Client: The target is a bacterial protein annotated as "Signal peptide prediction": MSKLIPLSRRILAYIWASPYTLLGVTIGLLLGGQFRWFEGVIEIHSRRIANLLEGLWVPAMALTLGHVVFGHDGDALEMTRVHERVHVRQYERWGPAFVPAYLIYWWLLQRRGQDGYRENPFEIEAYEADTPQWH

The starting nanobody, numbered sequentially along its chain, is: EVKLVESGGGLVQPGGSLRLSCAASGSKNRVKWMGWYRQTPGKQRDLVADINLYMKGGYGDSVKGRFTISRDNTKNTVYLQMNSLKPEDTAVYYCYGRNPDDEEYWGQGTQVTVSS

Backbone model:
Amino acid sequence: MSKLIPLSRRILAYIWASPYTLLGVTIGLLLGGQFRWFEGVIEIHSRRIANLLEGLWVPAMALTLGHVVFGHDGDALEMTRVHERVHVRQYERWGPAFVPAYLIYWWLLQRRGQDGYRENPFEIEAYEADTPQWH
Amino acid sequence: EVKLVESGGGLVQPGGSLRLSCAASGSKNRVKWMGWYRQTPGKQRDLVADINLYMKGGYGDSVKGRFTISRDNTKNTVYLQMNSLKPEDTAVYYCYGRNPDDEEYWGQGTQVTVSS
Repeated sequence: MSKLIPLSRRILAYIWASPYTLLGVTIGLLLGGQFRWFEGVIEIHSRRIANLLEGLWVPAMALTLGHVVFGHDGDALEMTRVHERVHVRQYERWGPAFVPAYLIYWWLLQRRGQDGYRENPFEIEAYEADTPQWH
Repeated sequence: EVKLVESGGGLVQPGGSLRLSCAASGSKNRVKWMGWYRQTPGKQRDLVADINLYMKGGYGDSVKGRFTISRDNTKNTVYLQMNSLKPEDTAVYYCYGRNPDDEEYWGQGTQVTVSS
């Protein structure tokens, strides 16, 4: 679906999500990341990035910031690619508001005694796109 | 390459419980999707439960509420806690794994028998 988007809309999406994308590139450079451009997304990994991801409140195999995806290594980036691309599209839709919206859902879910990460609507969307069809 | 090793099967009375384990090993032991299938004589394999890399599990209708799937990504191991077992749950249980690019892995199977 994203491959059918006109170039003008793709440029606008990059601009809309650019605060997060610029932050992601900056973090990648500071942590000595290896950069790969793949299907409209910058994928970055390094040993330092892996350490960062393990130190998060919810340790992660990959993390998306705008059009940047961090992973432990190339294998982790490949394994999480479908899931994290959903997050890229969420950044494109919500722009600067994405992280505030995500955190508001997290907070509301926690107030209801639910898992703010696993039950987050943004994460549910990503799980559903990345669910295997066993047949 | 990935090798799946099952354990925990056996004989149990109706209403009892068993816990199946399946460890992924080998030079590449990270498995994105893991799960359990079962096969009774004369039937096709049925999905029992699956779980993604993010610990989100799904279940077949006949086992919802009775079985719980979980995984430990540091040990690359998936578990199936089977409670309130019925004679209908008697089957060979296979560990299943899948990675991107159509890489599929199967365990050898472990027999679970629920009988008085």

Consultant: All the structures and binding effects here are computed, not measured.

Client: After the Y54F mutation in CDR2, does binding go down?

Consultant: No, it is predicted to go up, making this the running best. Tyr54 lies against the target's Thr80, His83 and Tyr127. Phe54 keeps the first two, and its backbone hydrogen bond moves from target Arg118 to Tyr117. Binder Asp50 also gains a hydrogen bond to target His135. The site may suit a ring without a hydroxyl, which is costly to bury.

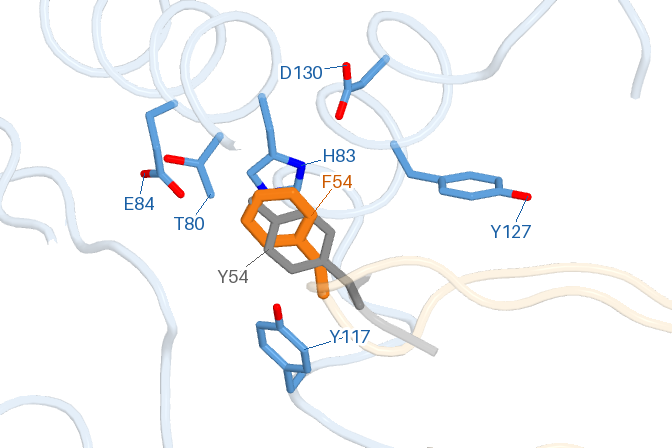
Y54F near Thr80, His83 and Tyr127, with the old side chain gray, the new one orange and target residues blue. Throughout, dashed lines are the polar contacts of just the one model drawn; a bond that most other predictions lack is treated as absent in the text.

Client: What is the expected affinity change for R30E, in CDR1?

Consultant: A large decrease. Arg30 forms salt bridges with the target's Asp73 and Asp75 and rests against Met61 and Met79. Glu30 yields no reliable binding pose, probably because it brings a negative charge to an acidic patch.

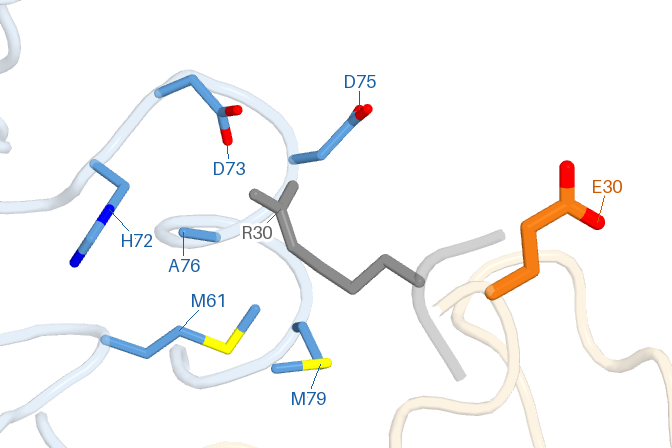
R30E with target Met61, Asp73, Asp75 and Met79.

Client: Is the F54N mutant stronger or weaker than the running best?

Consultant: Weaker, by prediction. Asn54 keeps target His83 and the backbone bond to Tyr117 but loses Thr80, and binder Asp50 lets go of target His135. A small polar side chain seems a poor substitute for the ring.

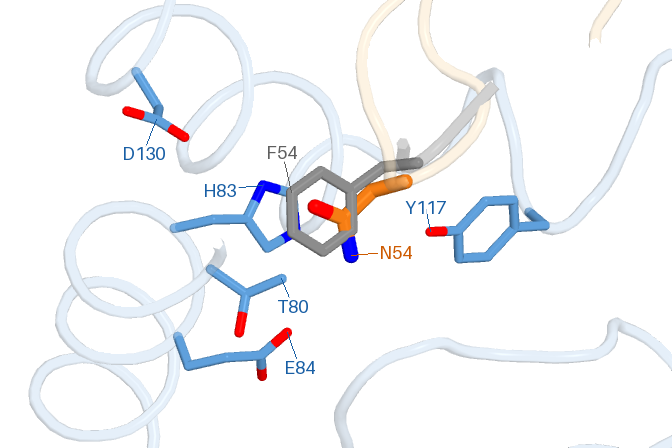
F54N with target Thr80, His83 and Tyr117.

Client: Does G57T, in CDR2, lower binding?

Consultant: Yes, modelled binding falls. Gly57 grazes the target's Tyr127, whereas Thr57 grazes Arg118, and binder Lys56 loses its contact with that arginine. The loop may need glycine's small size or flexibility.

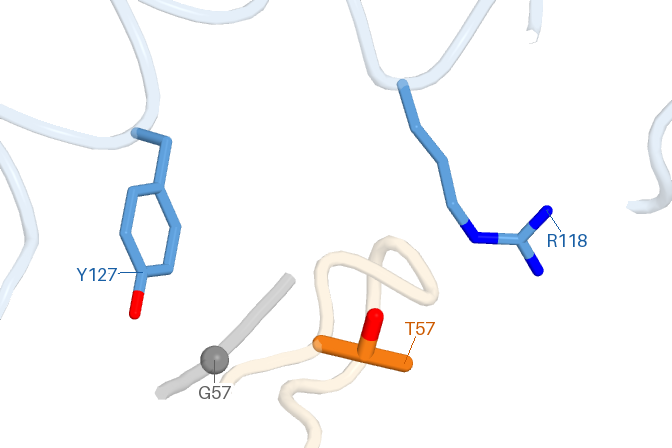
G57T with target Arg118 and Tyr127.

Client: How is affinity expected to change with R30N?

Consultant: It drops sharply, and no dependable pose emerges. Neutral asparagine cannot replace the salt bridges to target Asp73 and Asp75. Avoiding repulsion is apparently not enough: arginine's positive charge, its reach, or both seem to matter.

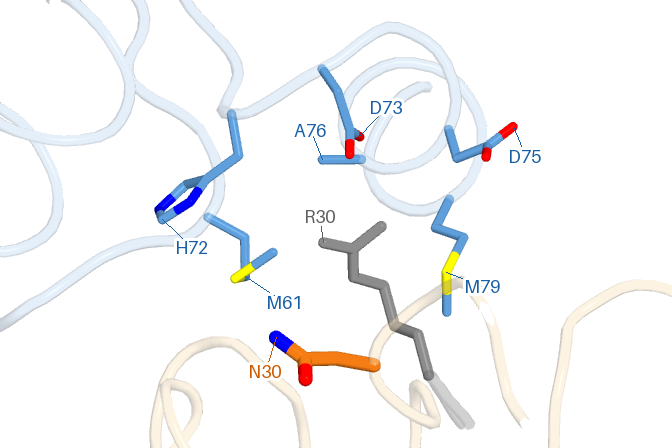
R30N with target Met61, Asp73, Asp75 and Met79.

Client: Which describes M55R, in CDR2: a stronger binder or a weaker one?

Consultant: A weaker one in the predictions, with no well-defined pose. Met55 hydrogen-bonds through its backbone to the target's Arg118. Arginine could in principle do the same, so the trouble may be a positive side chain so near another.

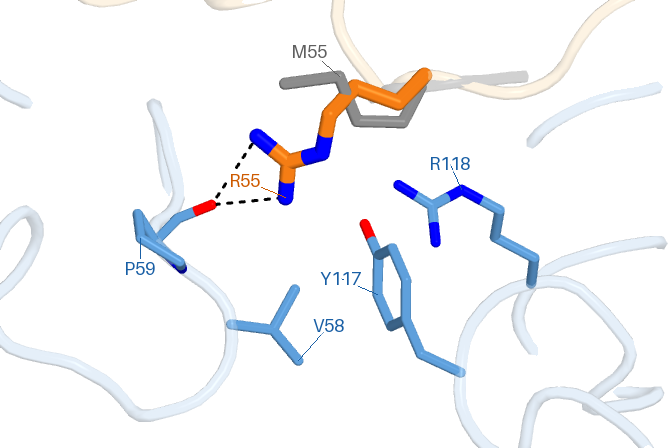
M55R with target Tyr117 and Arg118.

Client: With F54L, does binding decline?

Consultant: Yes, it is predicted to. Leu54 still touches target His83 but gives up Thr80 and the backbone bond to Tyr117. Since both leucine and asparagine fall short, this site probably wants phenylalanine's broad, flat shape as well as its hydrophobicity.

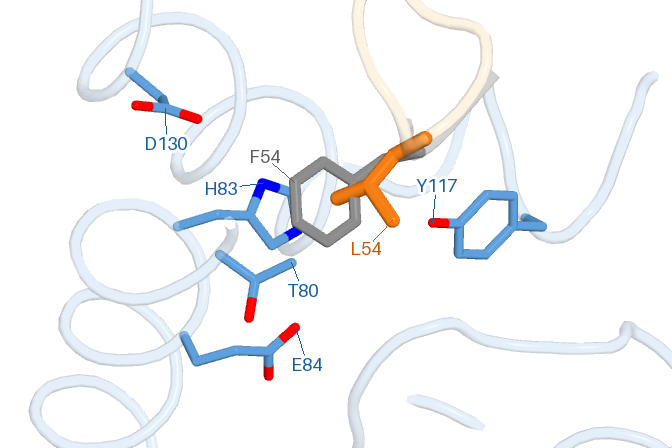
F54L with target Thr80, His83 and Tyr117.

Client: What affinity change is expected from P100R, in CDR3?

Consultant: An increase, so it joins Y54F in the running best. Pro100 only brushes target Met79, and Arg100 has no lasting target contact, but neighboring Asp101 gains a hydrogen bond to target Trp134. Removing proline may let the loop settle differently, though direct contacts do not explain the gain.

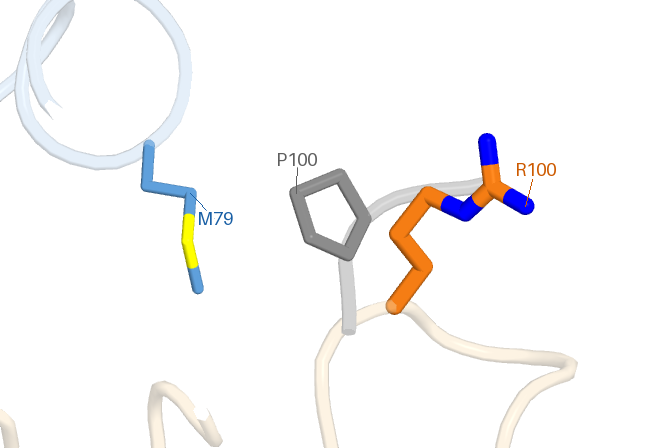
P100R with target Met79.

Client: Does G57K come out stronger or weaker than that design?

Consultant: Much weaker, as computed, with no trustworthy pose. A long, charged side chain replaces the glycine near target Tyr127 and Arg118. Together with the threonine result, this suggests the loop accommodates a side chain poorly here.

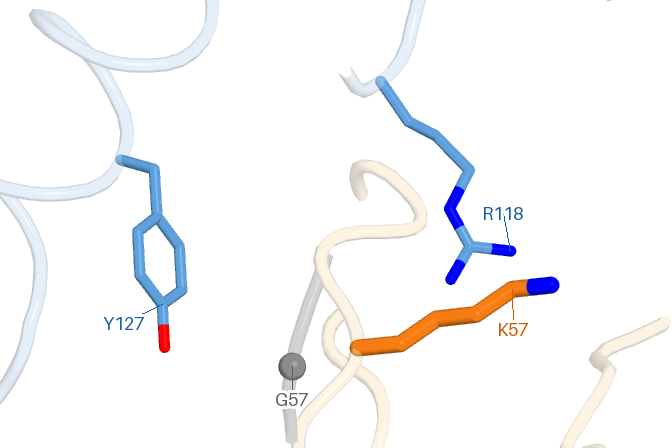
G57K laid onto the earlier design's pose, with target Arg118 and Tyr127.

Client: Does binding go down after W33Q, in CDR1?

Consultant: Yes, steeply in the predictions. Trp33 nestles against the target's Tyr127, Pro132, Trp134 and His135, while Gln33 just skims Pro132. The pose shifts, and binder Lys32 and Asp50 lose their polar bonds to the target. New salt bridges from Arg100 to target Asp75 and Glu78 do not compensate. The large indole ring likely holds the binder in position.

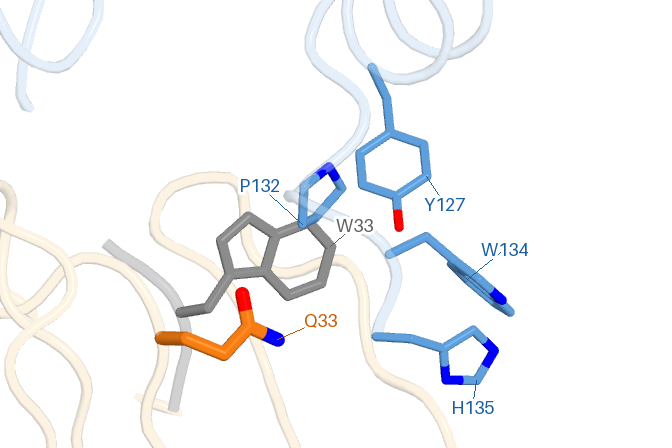
W33Q with target Tyr127, Pro132, Trp134 and His135.

Client: What is the expected effect of K32Y, also in CDR1?

Consultant: A decrease in affinity. Lys32 hydrogen-bonds to the backbone of target Met79 and forms a salt bridge with Asp130. Tyr32 touches both and hydrogen-bonds to Asp130, but lacks the charge and the backbone bond. Although binder Arg100 takes up a salt bridge with Asp130, lysine's amino group seems better placed.

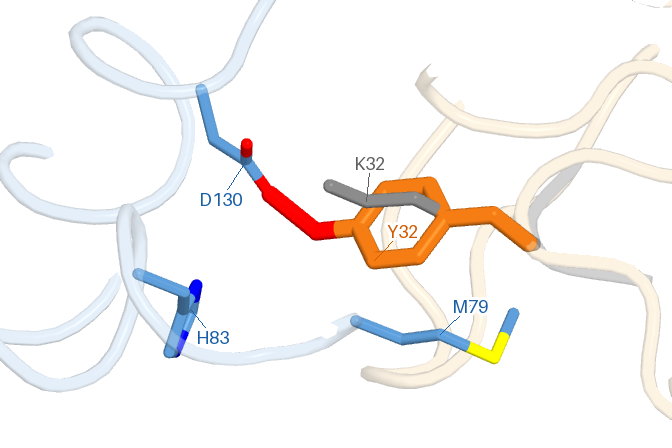
K32Y with target Met79, His83 and Asp130.

Client: Is the D50H mutant, in CDR2, the stronger binder or the weaker?

Consultant: The weaker, as modelled. Asp50 touches and hydrogen-bonds to target His135, and His50 switches to Trp134 instead. Binder Trp33 also loses His135, while Arg98 and Asp101 lose interactions with Trp134. The bulkier ring appears to rearrange the target's C-terminal tail unfavorably.

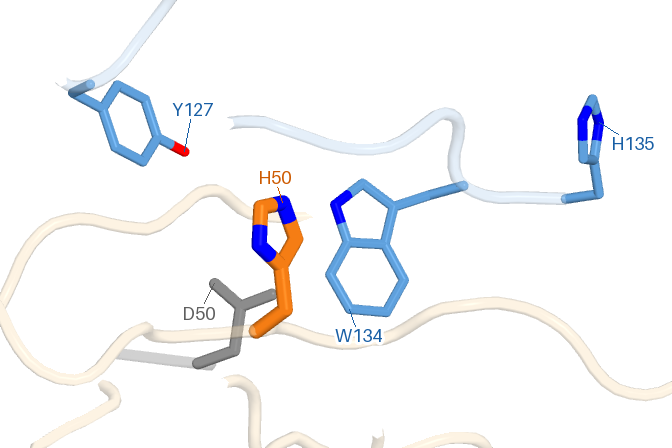
D50H with target Tyr127, Trp134 and His135.

Client: Does Y96R, at the base of CDR3, reduce binding?

Consultant: Yes, the predicted loss is large, and no convincing pose remains. Tyr96 sits against target Trp134. Arginine may be a poor partner there, or may disturb the nanobody's own packing.

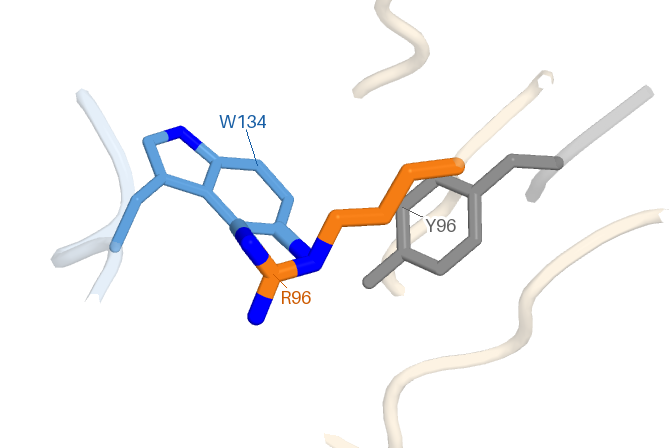
Y96R with target Trp134.

Client: What change in affinity is expected for K56F, in CDR2?

Consultant: An increase, and the mutation is carried into the running best. Lys56 leans on target Tyr127, whereas Phe56 spreads across Tyr117, Arg118, Glu123 and Tyr127. That wider packing probably outweighs losing the contact from binder Tyr96 and the hydrogen bond from Asp101, both to target Trp134.

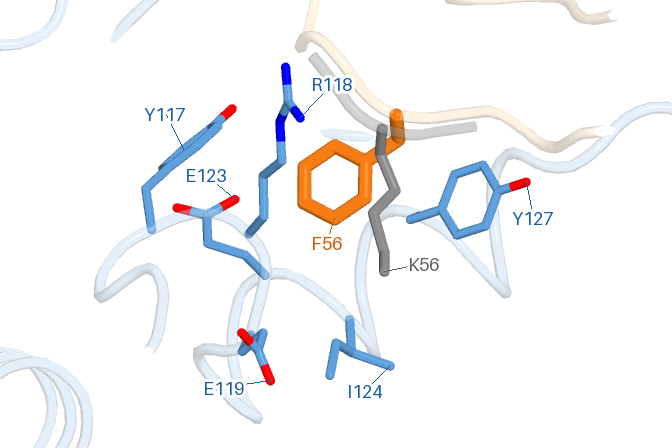
K56F with target Tyr117, Arg118, Glu123 and Tyr127.

Client: Is the R100L mutant stronger or weaker than the running best?

Consultant: Neither; it is predicted to bind about equally, so Arg100 stays. Arginine now just brushes target Trp134, while leucine rests on Glu78 and Met79. Binder Tyr96 regains Trp134 as Asp101 loses it. With such different side chains performing alike, the earlier gain may owe more to removing proline than to adding charge.

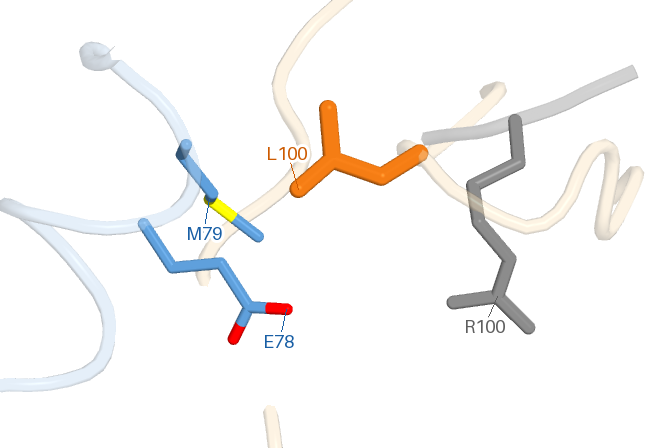
R100L with target Glu78 and Met79.

Client: Which design is best overall?

Consultant: The one combining Y54F, K56F and P100R, predicted to bind far better than the start, with moderate confidence in its interface: EVKLVESGGGLVQPGGSLRLSCAASGSKNRVKWMGWYRQTPGKQRDLVADINLFMFGGYGDSVKGRFTISRDNTKNTVYLQMNSLKPEDTAVYYCYGRNRDDEEYWGQGTQVTVSS

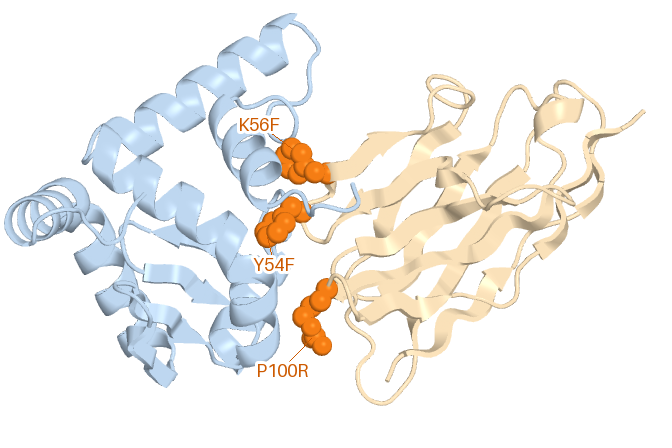
The whole final complex, target pale blue and binder pale orange, with side chains that differ from the start as orange spheres.

Client: What does this target want from a binder?

Consultant: The predictions favor positive charges in CDR1: Arg30 for the target's Asp73 and Asp75, and Lys32 for Asp130 and the Met79 backbone. They favor aromatic rings too, with Trp33 against the target's tail, Phe54 on Thr80 and His83, and Phe56 among Tyr117, Arg118 and Tyr127. Binder Asp50 suits target His135, and Met55, Gly57 and Tyr96 are best kept, while position 100 accepts arginine or leucine. In the binder, the predictions argue against short neutral or acidic residues at 30, giving up the rings at 33, 54 or 96, adding bulk at 50 or 57, and placing arginine at 55.